Mutating an antibody Fv against a Pedobacter alpha/beta hydrolase

The surface covered by this antibody took in several strands, their neighbouring loops and part of a helix, mixing hydrophobic side chains with acidic ones. It belonged to an alpha/beta hydrolase from Pedobacter, of which the sequence here may be a single domain. All structures and effects on binding were computed, and none was checked by experiment.

Target: MKAFYYDIEPYKIEASGMSLTVLPMEDGTYRVCHFGNVVADLYPEITAAGIYWNGFGQLPLWFAEEIGQQIYACEI

Starting Fv: VH: QVQLVQSGAELKKPGSSVKVSCKASGYTSTNYYINWVKQAPGQGLEWIGRIDTKDGETHYNQDFKDKATLTVDKSTNTAYMELSSLRSEDTAVYYCARQLLHALIDWGQGTLVTVSS VL: DIQMTQSPSTLSASVGDRVTITCKASENIIFRFSWYQQKPGKAPKLLIYGASKLLTGVPSRFSGSGSGTDFTLTISSLQPDDFATYYCGQILKKRSTFGQGTKVEVK

Predicted structure:
Amino acid sequence: MKAFYYDIEPYKIEASGMSLTVLPMEDGTYRVCHFGNVVADLYPEITAAGIYWNGFGQLPLWFAEEIGQQIYACEI
Amino acid sequence: QVQLVQSGAELKKPGSSVKVSCKASGYTSTNYYINWVKQAPGQGLEWIGRIDTKDGETHYNQDFKDKATLTVDKSTNTAYMELSSLRSEDTAVYYCARQLLHALIDWGQGTLVTVSS
Amino acid sequence: DIQMTQSPSTLSASVGDRVTITCKASENIIFRFSWYQQKPGKAPKLLIYGASKLLTGVPSRFSGSGSGTDFTLTISSLQPDDFATYYCGQILKKRSTFGQGTKVEVK
């Protein structure tokens, strides 16, 4: 049993008036939930131009970018 | 793409101070930190601290909190590191580097600071 | 402070060899981890971010693995351009730490 599961704590973000829960996954993705339902498994791509967030599924790009900015702020 | 250009080499006497600049150029839409890293001759990399280029918030390695002061000039997109009360063990190459998430993606060319009597 | 312990400190290798460098974090950092290459007289450059993600333009012979506390950089077939010093680094909120480095040199 890995004693460090609790070192990977979910955290809350606010995006467009919604309270979302983010769980950093061991594979480098960020699982985004709303009321316990998975909304997206976002993952960053670092490029010379900046960070692009992928894995947004059916979310509009502008919303995925907003969520990504909130994740970035929590991770920094 | 972002490029970091640092100020030139410095020769300093003990007890003086030095201010190293790091000018960022190029486009980015993402907020970022500028980190400063020390590399003494023949040694590895040692993190000094970082500064948020948007609001000037800083985080320091405890070993450097009384040695280094980080600032940013938003109008010129230039970060600065000032080292005070210079001693011979401050002789090193100092790098600035742009942080995105958990990585230092762009590095300046380095600035040699030599402290000798 | 999180300590990053790199091994080996020096590695002698020949072109074509498989090279493995390890880094151990004193705390669980999951994927908040990166690998850097530095050649003499040059600034370090990023190779791998997020423990395993190859930066665009880095040759595919480089790979990273691991999560949590134990991380590995692998060069599947060493090339002449790969003789350099490699550093691991971690970045968490408000703090960063580097490993002490691994010099890969000609056997």

Numbering runs sequentially along each chain and follows no antibody scheme. Antibody residues carry the label VH or VL, and all others belong to the target. Each mutant was built on and compared with the reference, the best design up to that point.

1. VH T28W and VL F31I were made on the starting Fv. VH T28 only grazed A49, whereas VL F31, in CDR-L1, lay against P24, M25, G28 and Y30. The mutant came out behind in the prediction and was dropped. The tryptophan still only grazed A49, and the isoleucine kept just G28. Although VH S29 gained a backbone hydrogen bond with A49, this probably could not make up for losing a broad ring on the strands.

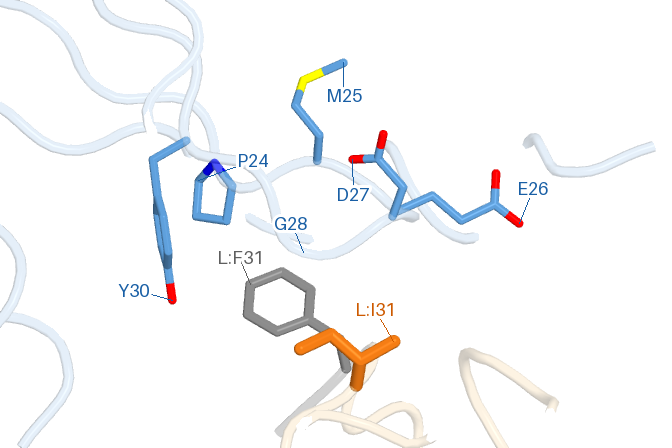
VL F31I is shown near P24, M25, G28 and Y30, with the old side chain gray, the new one orange and target residues blue. In every panel, a dashed line is a polar contact in that particular model; the text goes by what most predictions agree on, which may be fewer bonds.

2. VH A103P altered a CDR-H3 alanine that just brushed I46. In the prediction it came out ahead, and it became the reference. The proline packed against I46, as VH L101 now did too, while VH L100 reached Y72 and VH R50 hydrogen-bonded to the backbone of I76. Proline adds nonpolar surface and restricts the backbone, so it may have both filled space beside I46 and steadied the loop.

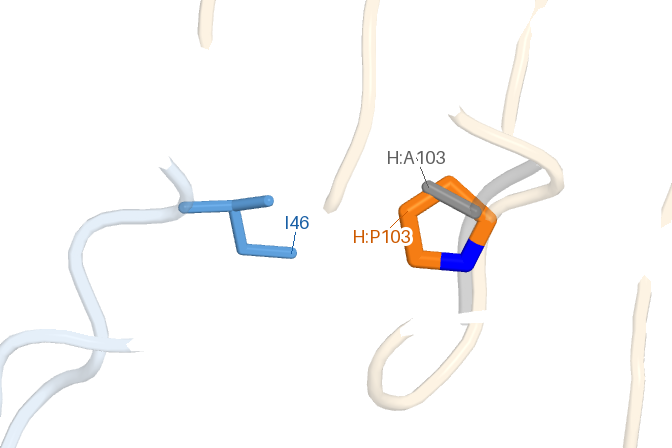
VH A103P is shown beside I46.

3. VL F31Y was paired with VL R32H. The phenylalanine covered the patch around P24, and the arginine formed a salt bridge with E75 on the helix. The prediction put this mutant behind the reference. The tyrosine touched I8, P24, E26 and G28 but left M25 and Y30, and the histidine only skimmed Y6 and E75. VL K53 also lost a hydrogen bond to the backbone of P44. Shorter and mostly uncharged, histidine is a poor substitute for arginine in a salt bridge, though the shifted ring may have contributed as well.

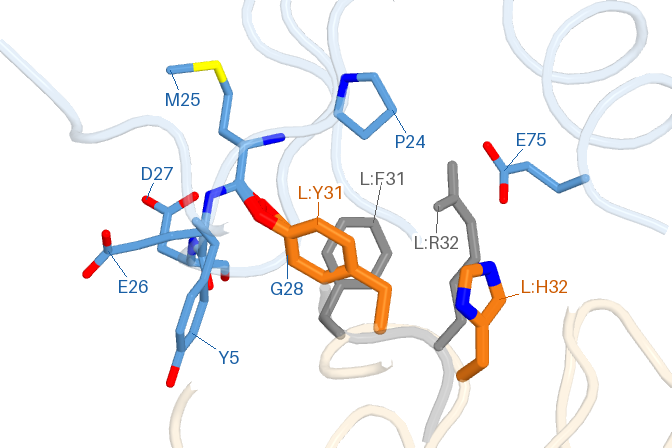
VL F31Y and VL R32H are shown with P24, M25, E26, G28 and E75.

4. VH N31W and VH Y32K changed adjacent CDR-H1 residues. VH N31 made a backbone hydrogen bond with Y72, which VH Y32 touched only lightly. The pair came out behind in the prediction and was set aside. The tryptophan found no lasting contact, the lysine stayed marginal, and VH T30 no longer rested on Y72. The bulk or the new charge may have disturbed the loop's approach to the helix.

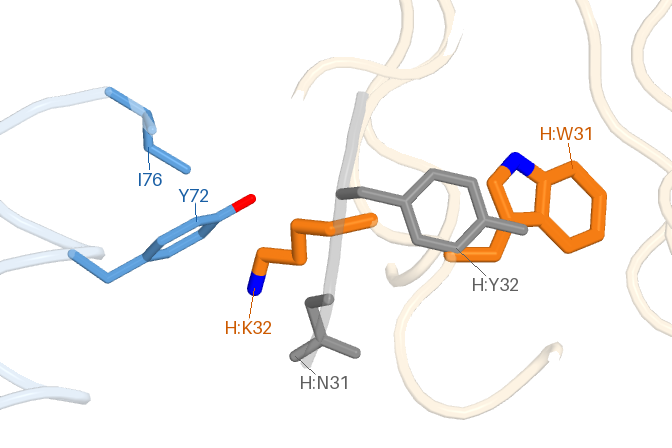
VH N31W and VH Y32K are shown near Y72 and I76, with the old binder laid onto the new pose.

5. VH N31T was combined with VL K53R. The asparagine had its backbone hydrogen bond with Y72, and the lysine, in CDR-L2, bonded to the backbone of P44. This mutant came out ahead in the prediction, and both mutations were carried forward. The small threonine preserved the bond with Y72. The arginine now bonded to the backbone of G28 and lay against Y43, as suits a flat group that can both donate hydrogen bonds and rest on a ring. That was a plausible source of the gain, but neither mutation was tested alone.

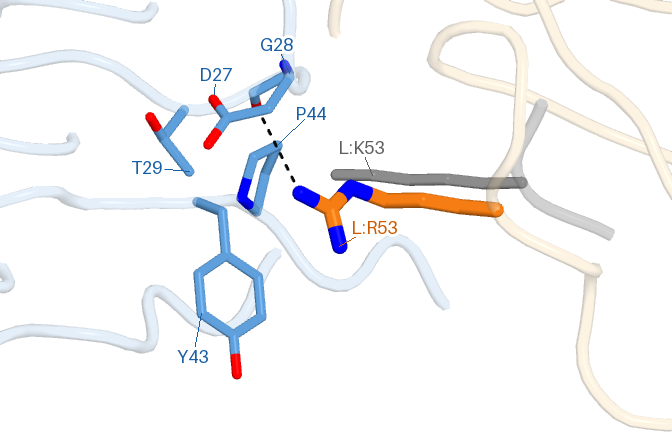
VL K53R is shown with G28, Y43 and P44.

6. VL R32I and VL R53L replaced two arginines, one paired with E75 and the other touching G28 and Y43. The mutant came out far behind in the prediction and was discarded. The complex could not be modelled with confidence, so no new contacts could be read from it. Aliphatic side chains can supply neither a salt bridge nor a hydrogen bond, and losing these polar links probably mattered, in unknown proportions.

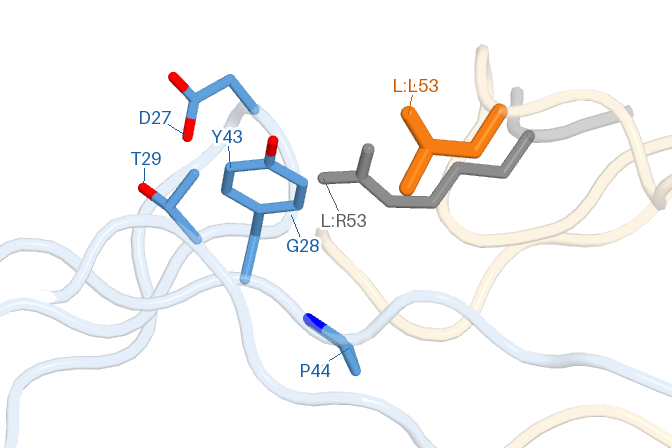
VL R53L is shown near G28, Y43 and P44.

7. VH L100N changed a CDR-H3 leucine that sat against I46 and G50. This single mutation left the design far behind in the prediction, and the leucine stayed. The asparagine touched I51 instead. The two side chains are similar in size, so the likely problem was polarity: an amide gives up water at a cost that a hydrophobic patch does little to repay.

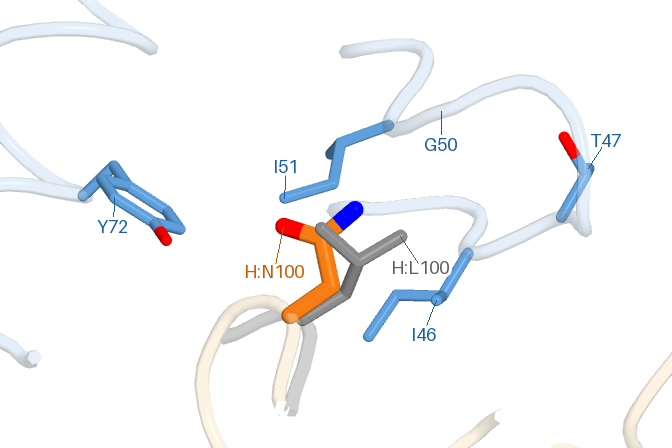
VH L100N is shown among I46, G50, I51 and Y72.

8. VH Y33N came with VH L100V. The tyrosine rested on I76, the last residue of the target sequence, and the leucine on I46 and G50. Together they came out behind in the prediction. The asparagine scarcely reached I76, while the valine packed on I46 and I51. Hydrogen bonds from VH R50 to I76 and from VL R53 to G28 also disappeared. Valine's nonpolar character may explain why the setback was milder than with VH L100N, but the cost could not be divided between the two shortened side chains.

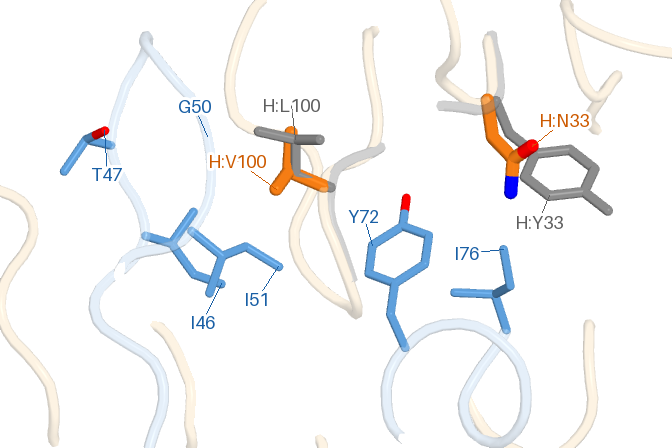
VH L100V and VH Y33N are shown with I46, G50, I51 and I76.

9. VH R50L and VL I30L were introduced together. The arginine, in CDR-H2, bonded to the backbone of I76, and the isoleucine, in CDR-L1, made only glancing contact with D7, P24, M25 and E26. The prediction placed the mutant ahead, making it the new reference. VH L50 had no stable contact, but VL L30 settled against I8, P24, M25 and E26, and framework residue VL S67 gained a hydrogen bond to the backbone of E26. Leucine branches farther from the backbone than isoleucine, which may have let it fit this patch more closely.

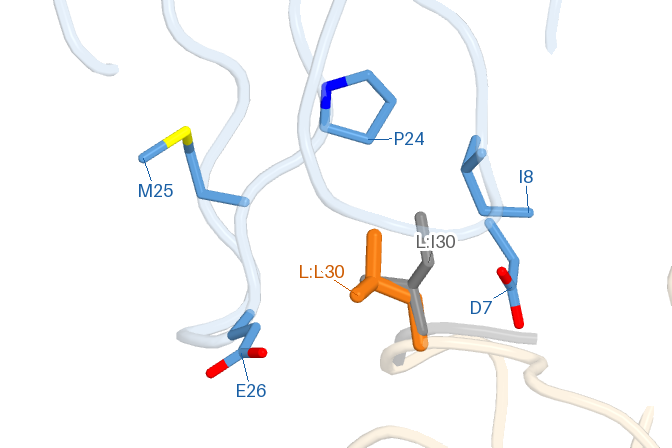
VL I30L is shown with I8, P24, M25 and E26.

10. VL L92V shortened a CDR-L3 residue that had no regular contact with the target. It came out about level in the prediction, so the reference was kept. The valine touched Y5, but this contact at the edge of the site apparently added little.

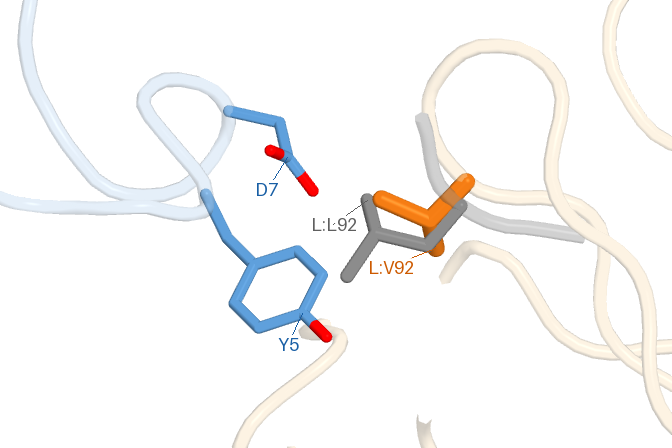
VL L92V is shown near Y5 and D7.

11. VL N28D was joined to VL F31I. The asparagine lay against D7, and the phenylalanine against P24, M25, G28 and Y30. In the prediction the mutant came out far behind and was not kept. The aspartate put a negative charge next to D7, the isoleucine again held only G28, and VL L30 lost M25. The setback exceeded that of mutant 1, which shared VL F31I, suggesting that repulsion compounded the lost packing, although the references differed.

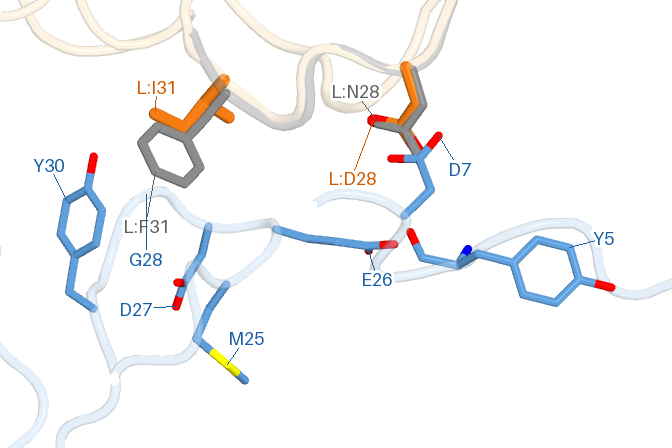
VL F31I and VL N28D are shown with D7, M25, G28 and Y30.

12. VH L50R restored the original arginine, alongside VL L92V. Neither leucine had a persistent target contact. The prediction left this mutant roughly level with the reference, which stood. The arginine regained its bond to the backbone of I76, the valine found no steady partner this time, and VL L30 lost M25. Since VL L92V alone had been neutral, VH position 50 seemed to matter little, pointing to VL I30L as the likelier source of the gain in mutant 9.

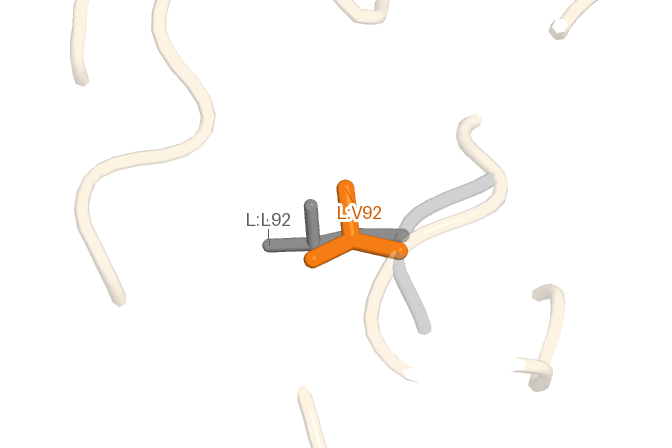
VL L92V is shown with no target residue close enough to be drawn.

13. VH L50R was next paired with VH Q99N. The leucine lacked a steady contact, and the glutamine, in CDR-H3, only grazed Y72. This combination came out behind in the prediction and was dropped. The arginine again bonded to I76, and the asparagine brushed Y72 and I76. However, VH T30 and VH L100 both lost Y72, and VH Q1 lost A48. With VH L50R apparently tolerated in mutant 12, suspicion fell on the shorter amide, perhaps acting through the shape of the loop.

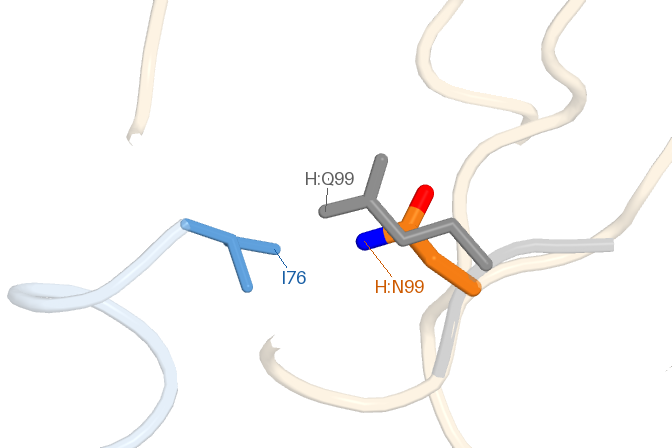
VH Q99N is shown near I76.

14. VH Y33W and VL Y49R replaced tyrosines that each packed on an isoleucine and hydrogen-bonded to its backbone, VH Y33 with I76 and framework residue VL Y49 with I46. The mutant came out far behind in the prediction and was rejected. Both replacements kept the packing but lost those bonds, the arginine bonding to the backbone of P44 instead. VH Q1, VH T30 and VH I105 also lost contact with A48, Y72 and T47, respectively. Tyrosine's pairing of a ring with a hydroxyl probably suited one or both sites better.

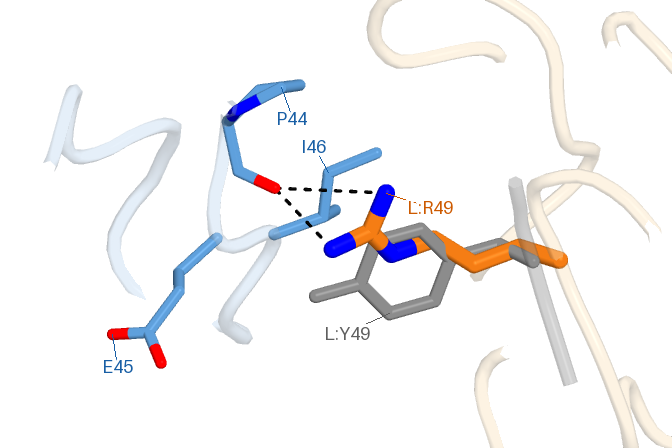
VL Y49R is shown with P44, E45 and I46.

15. VL K93R changed a CDR-L3 lysine with no consistent target contact. It came out about even in the prediction and was not adopted. The arginine lay against Y6 and formed a salt bridge with D7, and VL L92 also reached D7, while VH Q1 lost A48. These contacts did not explain why the added interactions brought no gain.

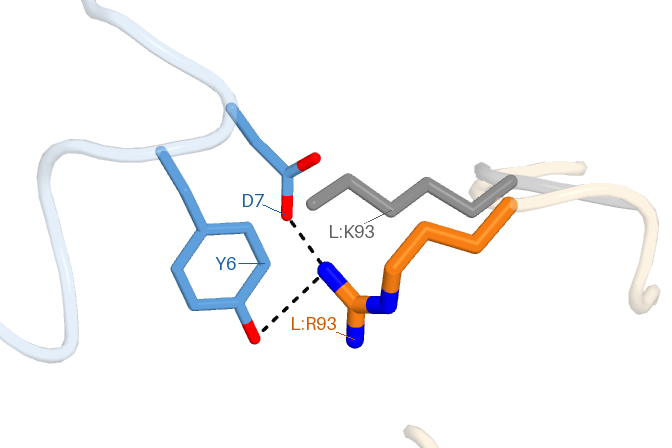
VL K93R is shown with Y6 and D7.

The best design was mutant 9, which carried VH N31T, VH R50L, VH A103P, VL I30L and VL K53R. It came out far ahead of the starting Fv in the prediction, with a confidently modelled interface.

Final Fv: VH: QVQLVQSGAELKKPGSSVKVSCKASGYTSTTYYINWVKQAPGQGLEWIGLIDTKDGETHYNQDFKDKATLTVDKSTNTAYMELSSLRSEDTAVYYCARQLLHPLIDWGQGTLVTVSS VL: DIQMTQSPSTLSASVGDRVTITCKASENILFRFSWYQQKPGKAPKLLIYGASRLLTGVPSRFSGSGSGTDFTLTISSLQPDDFATYYCGQILKKRSTFGQGTKVEVK

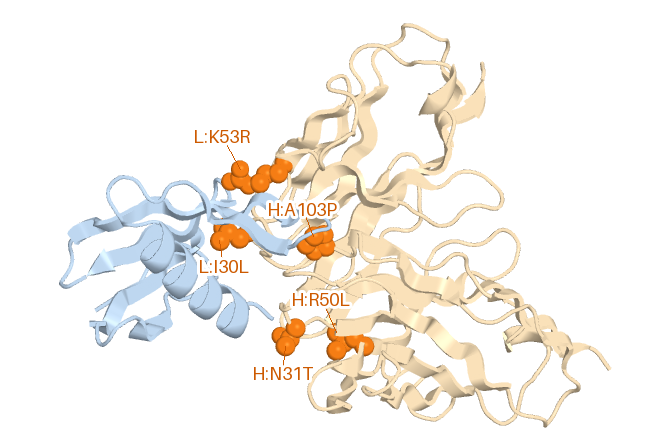
The final complex is shown with the target pale blue, the binder pale orange and the side chains that differ from the start as orange spheres.

On this target, the predictions favored close nonpolar packing on the strands. Around I46, G50 and I51 that meant leucine at VH 100, with VH L101 and a proline at VH 103 beside it. The patch around P24 and M25 was best served by leucine at VL 30 and phenylalanine at VL 31. The favored designs also kept tyrosines at VH 33 and VL 49 for I76 and I46, a small residue at VH 31 by Y72, and arginines at VL 32 and VL 53 for E75 and Y43, although these preferences came from paired mutations. VH L101 and VH H102, which hydrogen-bonded to E75, were never varied.

The predictions argued against a polar side chain at VH 100 and, less directly, against removing the VL 31 ring, giving up the E75 salt bridge, shortening VH Q99 or placing an acid beside D7. Extra contacts from CDR-L3 to Y5, Y6 and D7 brought no predicted benefit.